Side-chain replacements in a minibinder against UPF0102 protein EYG84_03000

The surface covered by the starting binder, an 86-residue helical design, lay mainly on two loop segments of the bacterial UPF0102 protein EYG84_03000: an internal loop and the C-terminal tail. Both combined exposed phenylalanines with acidic side chains. All structures and binding effects described here were inferred by computation, and none was observed experimentally.

Target sequence: MKNNPQNHRQIGDIGENQAVEFLEKLGYRILQQNFCIRGGEIDIIAKDGEIFIFVEVKTRNNQSFGIPEESISPQKLKFIQRSISLYLKQRHLSEFDTDFRIDLIAIESMKELSEIRHYKNAFVFDDF

Starting binder sequence: MKSRHDSEELPEEAIDVLEESGLLDIAISALERGDEELFRAILRENFPALKEELNARTGEDHKFSESGRERFINLVGAIIARRARR

Folding the sequences together gives this model.
Amino acid sequence: MKNNPQNHRQIGDIGENQAVEFLEKLGYRILQQNFCIRGGEIDIIAKDGEIFIFVEVKTRNNQSFGIPEESISPQKLKFIQRSISLYLKQRHLSEFDTDFRIDLIAIESMKELSEIRHYKNAFVFDDF
Amino acid sequence: MKSRHDSEELPEEAIDVLEESGLLDIAISALERGDEELFRAILRENFPALKEELNARTGEDHKFSESGRERFINLVGAIIARRARR
């Protein structure tokens, strides 16, 4: 045990690890966390069988009106879409030959418990 | 690495194919009316021929999974809509 994460401003990292554990309990295989490109990242990349699952994680420690899904701006969604395209291209996968979806995991941290909500297929590419 | 051949190169080729086959005007008209289902129906009905032509032009063997086909159709529509907003 050599890891000592002493970051109180790393609440997002704690939520991300909770999301990973949740996804693993569903039987998904975790491929990567924090796939970073210029200007952003994909929080979790997993597989359910042959389907890639790109996961956005939202933590509700900044409690405000609305539900977590409403906090994803059009600009953020376009960035996620671009990041997915780059991830697949780097792996020599065609985004049109590859089955994938974008999920949202919303985590509400309570005093002793965290509530996790999983929204499958929460976002889709380019609606016109 | 250059950003030249991005994810829109193949959808843009598809628009050229639609134009040459006489389908582009009716597809544009559907989008201008906000009839997304008609647009998708036009593309779905003609997708086998479109796929064959795209593969012939690119020398590629694009398979198009079912969800990949739908994303491709949506991207074609998005490109057409962006061109119309200018």

Each trial was built on and compared with the best design so far, called the reference. Replacements always refer to the binder.

Trial 1 combined F39Y, R71Q and L75M and was predicted to impair binding severely. In the reference, binder Phe39 lay against target Phe128, and Leu75 grazed target Phe96 and Asp126. Arg71, in helix 4, hydrogen-bonded to the backbone of target Glu95 and Thr98 and rested on Phe100 and Phe125. The variant could not be placed reliably, and no single replacement could be blamed.

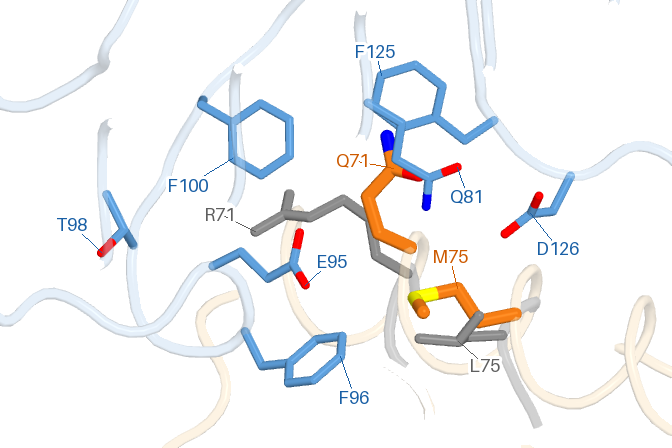
R71Q and L75M near target Glu95, Phe96, Thr98, Phe100 and Asp126, with old side chains gray, new ones orange and target residues blue. The close-ups each come from a single predicted structure, whose polar contacts are dashed; the text counts only contacts that most of the models share.

Trial 2 made F39Y alone, which was expected to give a weaker binder. Its position on the target was again uncertain. The added hydroxyl may have been poorly accommodated where this helix 3 ring met target Phe128.

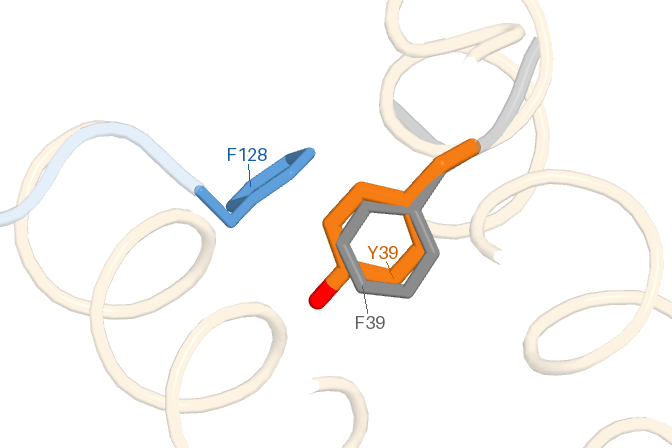
F39Y beside target Phe128, overlaid on the reference pose.

In trial 3, L10Y, F64R and R69K together underperformed badly in silico. Binder Leu10 and Arg69 had only brushed target Phe96, whereas Phe64, in the loop before helix 4, had packed against it. No dependable complex emerged. Losing that aromatic pairing was a plausible cause, but it was not isolated.

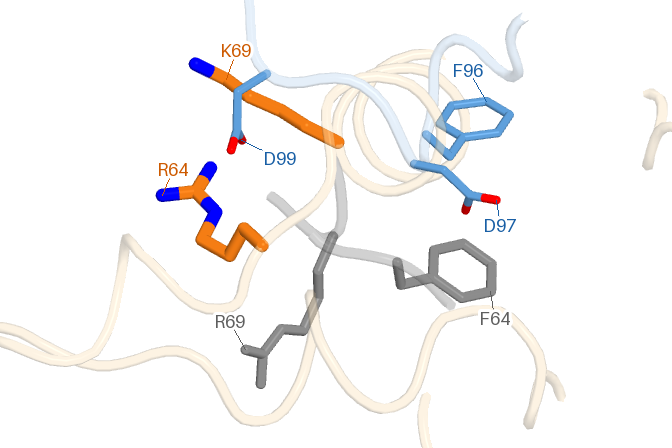
F64R and R69K near target Phe96, Asp97 and Asp99, overlaid on the reference pose.

Trial 4 introduced P11A, E36K and N74A and was predicted to improve binding. Binder Lys36, in helix 3, kept the contact that glutamate had made with target Phe128, and added a hydrogen bond to its backbone and a salt bridge with Asp127. Ala74 touched target Asp126 as well as Phe128. Ala11 gave up proline's marginal contact with target Phe96, while nearby Ser7 engaged Glu95 and Phe96. Charge reversal beside the acidic tail probably helped, although credit could not be divided. This design became the reference.

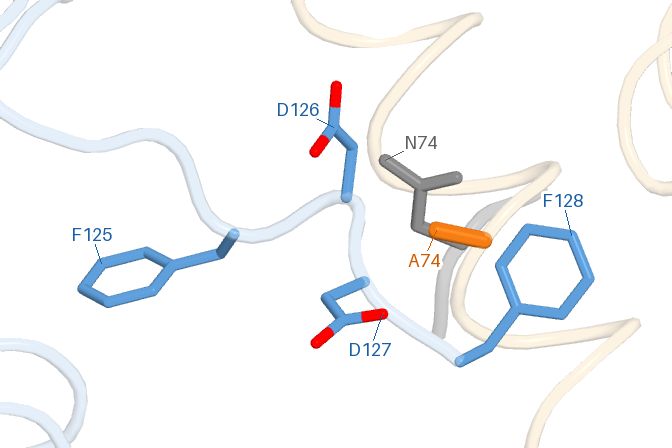
N74A beside target Phe125, Asp126, Asp127 and Phe128.

With S67R, trial 5 was predicted to leave binding essentially unchanged. Binder Ser67, in helix 4, had hydrogen-bonded to target Asp99. Arginine formed a salt bridge instead, but binder Ser65 lost its hydrogen bond to Asp99 and its packing against Asp97. Gain and loss apparently cancelled, and serine was retained.

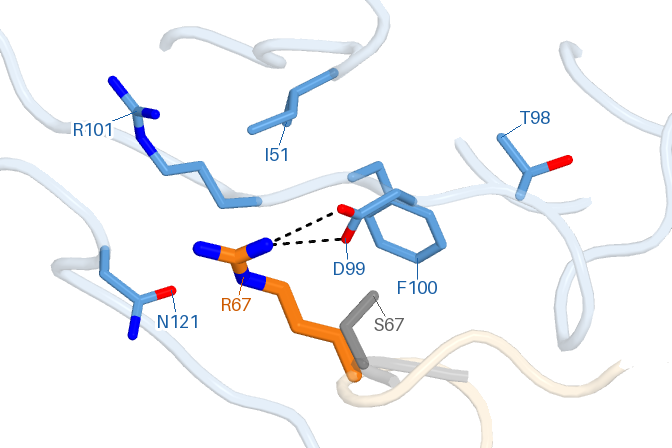
S67R near target Thr98, Asp99, Phe100 and Arg101.

The M1S variant of trial 6 outperformed the reference in silico. Neither N-terminal residue touched the target consistently, and binder Ala74 lost its contact with target Asp126, so the contacts did not explain the gain. M1S was carried forward.

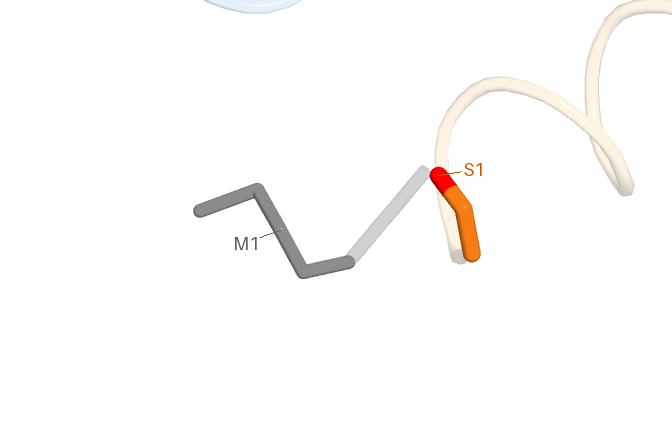
M1S, with the earlier binder overlaid on the new pose and no target residue near enough to draw.

Trial 7 tested K63E, which was predicted to bind far more weakly. Glutamate still lay against target Asp97 but lost the backbone hydrogen bond made by binder Lys63. Binder Ser65 and Ser67 also lost backbone partners at target Thr98 and Phe100, despite contacts gained elsewhere with Asp126. Repulsion between neighbouring carboxylates may have loosened the grip on this loop.

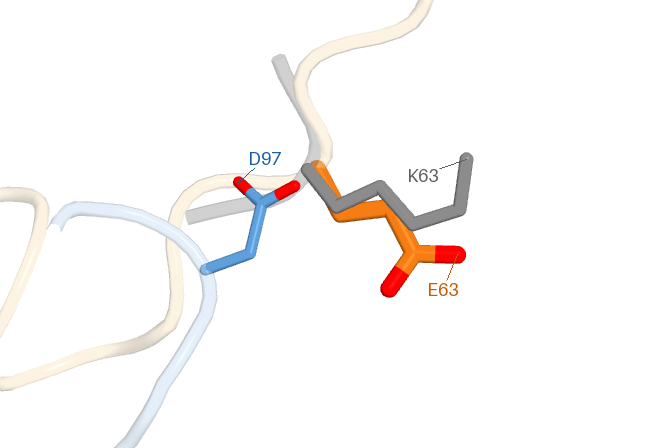
K63E beside target Asp97.

Trial 8 paired R40V with A74L and was expected to yield a stronger binder. Binder Val40 relinquished arginine's contact with target Phe128. Leu74, in helix 4, reached target Val124, Asp126 and Phe128, where alanine had met only Phe128, and binder Ala78 gained contact with Asp126. The larger nonpolar side chain plausibly filled space along the tail, though neither replacement was tested alone. Both entered the reference.

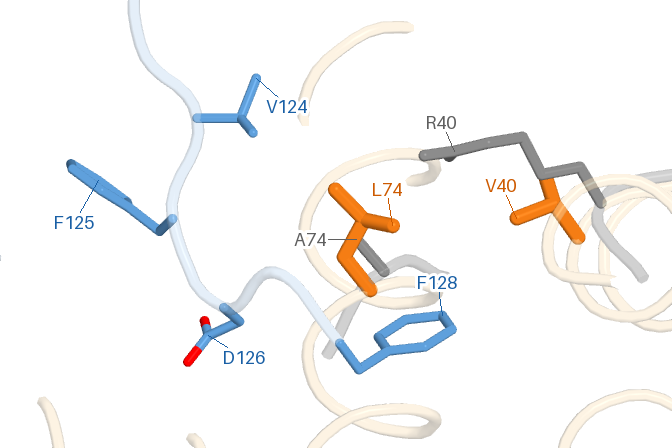
A74L and R40V with target Val124, Phe125, Asp126 and Phe128.

For F64D and E66Q, in trial 9, the prediction was much weaker binding. Binder Phe64 had rested on target Phe96, while Glu66 had scarcely reached Asp99. No trustworthy pose was obtained. Aspartate both removed a ring and brought negative charge to an acidic loop, but E66Q might also have contributed.

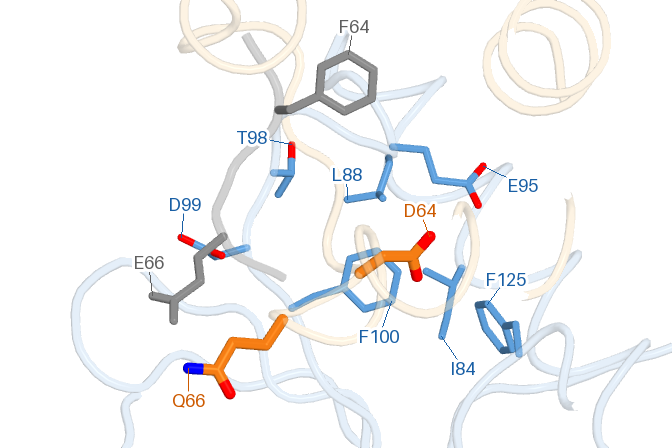
F64D and E66Q near target Glu95, Thr98, Asp99 and Phe100, overlaid on the reference pose.

Trial 10 brought together S7W, R71M and L74V and was predicted to impair binding greatly. Binder Trp7 kept contact with target Phe96 and hydrogen-bonded to Ser94. Met71 touched Gln81, Glu95 and several target phenylalanines but could not reproduce arginine's hydrogen bonds to the backbone of Glu95, Thr98 and Phe100. Val74 exchanged target Val124 and Asp126 for Phe125. The salt bridges from binder Arg4 to target Asp126 and from Lys36 to Asp127 also disappeared. New packing seemingly failed to offset these polar losses.

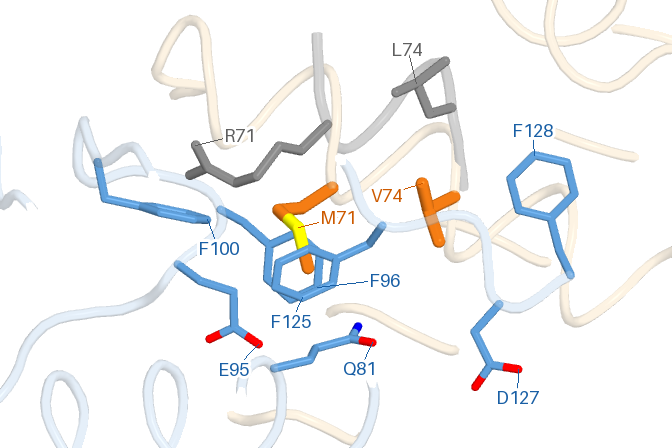
R71M and L74V among target Gln81, Glu95, Phe96, Phe100, Phe125 and Phe128.

R4L, in trial 11, was expected to be a weaker binder. Binder Arg4, in helix 1, had formed a salt bridge with target Asp126, whereas leucine only skimmed Gln81. This suggested that the charge pair was useful.

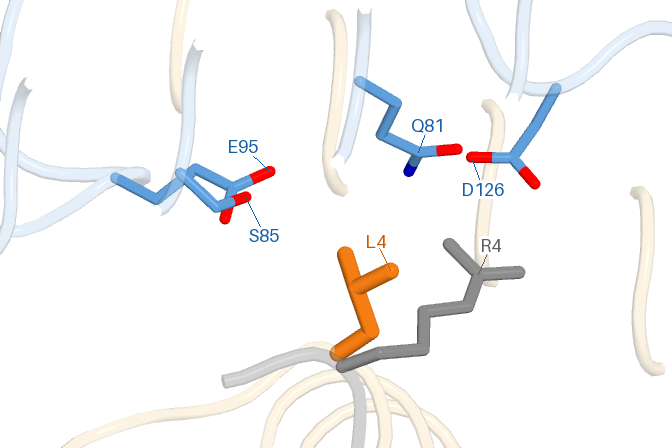
R4L near target Gln81, Ser85, Glu95 and Asp126.

In trial 12, S67Q underperformed by a wide margin in silico. Glutamine kept the hydrogen bond to the backbone of target Phe100 but lost serine's hydrogen bonds to Asp99. Binder Ser65 loosened its hold and the Arg4 salt bridge vanished, although Ser7 and Leu10 gained contacts. Unlike arginine earlier, glutamine offered Asp99 no compensating charge, which may explain their different outcomes.

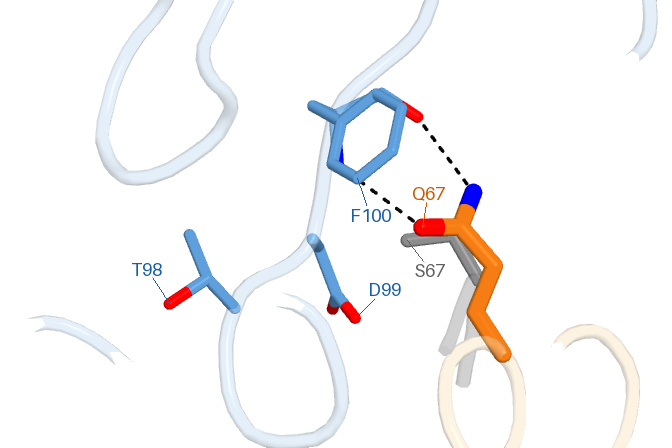
S67Q beside target Thr98, Asp99 and Phe100.

Trial 13 comprised S3H, K63A and L74V and was predicted to bind much more weakly. Binder His3 lost serine's hydrogen bond to target Glu95, Ala63 kept only the backbone hydrogen bond to Asp97, and Val74 no longer reached Val124. Binder Arg4, Leu75 and Ala78 all disengaged from target Asp126. Any of the replacements could have been responsible.

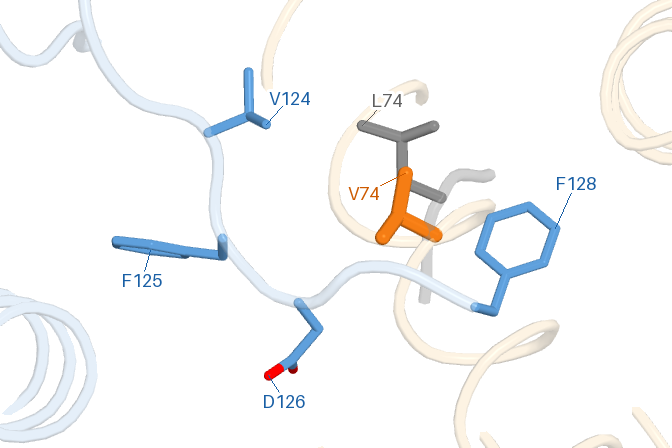
L74V beside target Val124, Phe125, Asp126 and Phe128.

Trial 14 made R71L, with binding predicted to be heavily impaired. The variant had no well-defined pose. Like glutamine and methionine, leucine lacked the guanidinium group that could donate hydrogen bonds to several target backbone carbonyls at once. This single replacement supported an anchoring role for binder Arg71.

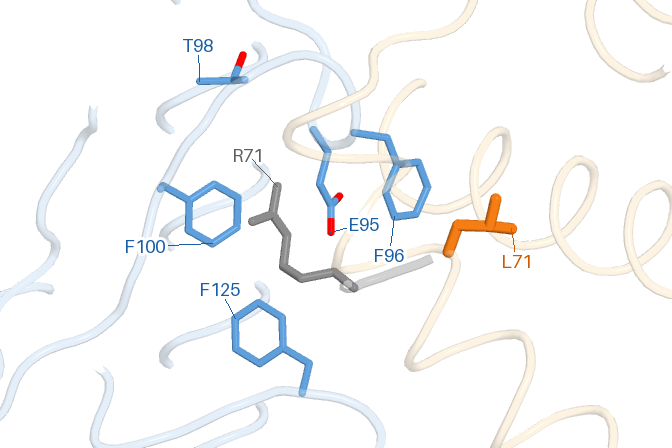
R71L near target Glu95, Phe96, Thr98, Phe100 and Phe125, overlaid on the reference pose.

The E66I variant of trial 15 was expected to be a far weaker binder. Both side chains, in helix 4, made only glancing contact with target Asp99, so local contacts did not explain the result. Binder Arg4 and Leu75 lost target Asp126, possibly through an indirect shift.

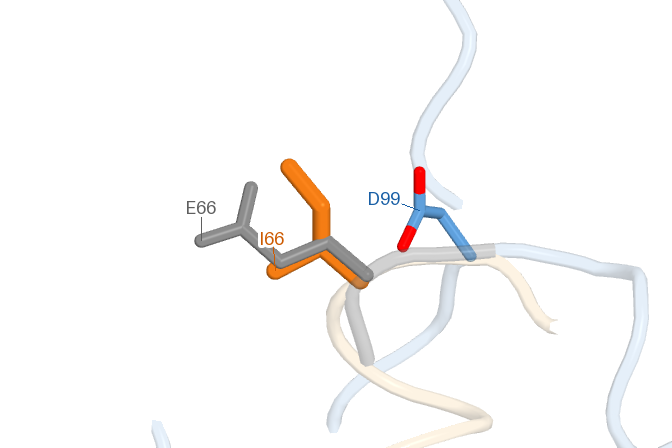
E66I beside target Asp99.

R71Q and F72Y, combined in trial 16, strongly underperformed in silico. No credible placement was found. Besides removing the binder's Arg71 anchor, the pair added a hydroxyl where Phe72 had met target Phe96; the cost of that hydroxyl alone remained unknown.

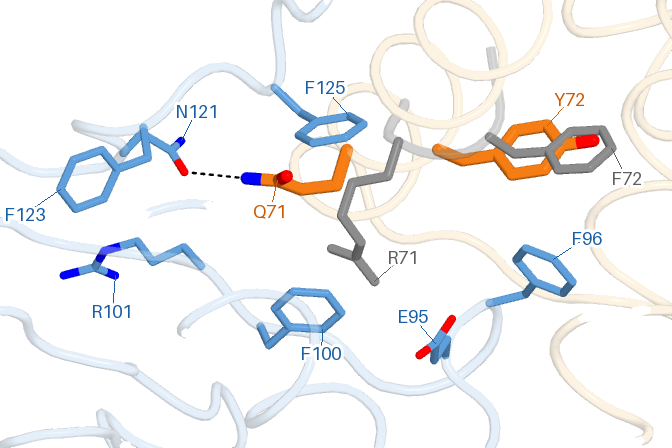
R71Q and F72Y near target Glu95, Phe96, Phe100 and Phe125.

Trial 17 introduced K2L and was predicted to bind far more weakly. Binder Lys2, in helix 1, had been at the fringe of target Lys89, while leucine settled against Phe96. Binder Arg4 and Leu75 lost target Asp126, and Lys36 switched its salt bridge from Asp127 to Asp126. The new nonpolar contact may have drawn the binder out of its earlier alignment.

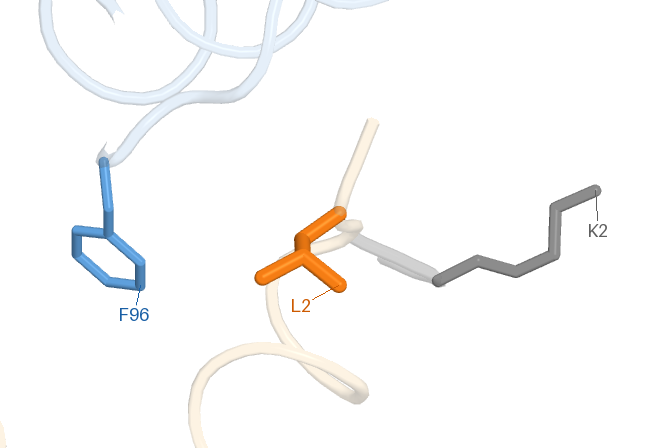
K2L beside target Phe96, with the earlier binder overlaid on the new pose.

The best design overall came from trial 8 and carried M1S, P11A, E36K, R40V and N74L relative to the start. It was predicted to bind far more tightly than the starting design, with a confidently modelled interface.

Final binder sequence: SKSRHDSEELAEEAIDVLEESGLLDIAISALERGDKELFVAILRENFPALKEELNARTGEDHKFSESGRERFILLVGAIIARRARR

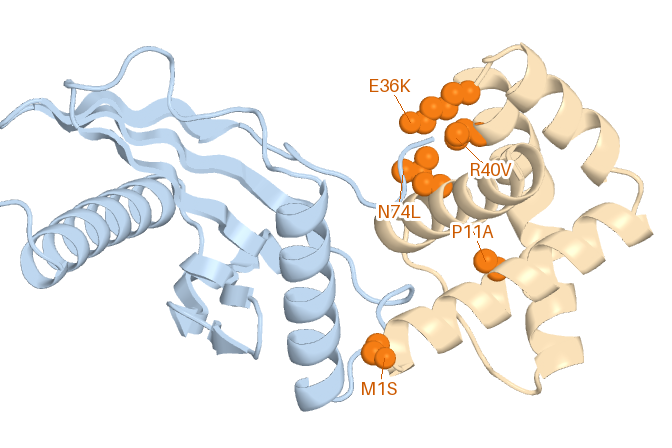
The final complex, with the target pale blue, the binder pale orange and side chains differing from the start shown as orange spheres.

The predictions favored a binder that held both target segments. On the internal loop, they favored Arg71 bonding to the target backbone, Lys63 beside target Asp97, and Ser65 and Ser67 as small hydrogen-bonding partners for Asp99, with arginine tolerated at 67. Binder Phe64 and Phe72 supplied aromatic cover for target Phe96, though neither was varied alone. On the tail, the predictions favored nonpolar Leu31, Phe39 and Leu74 around target Phe128, with positively charged Arg4 and Lys36 facing Asp126 and Asp127. They disfavored replacing Arg71, an acid at 63, tyrosine at 39, glutamine at 67, and the nonpolar replacements tried at 2, 4 and 66, even though positions 2 and 66 hardly contacted the target.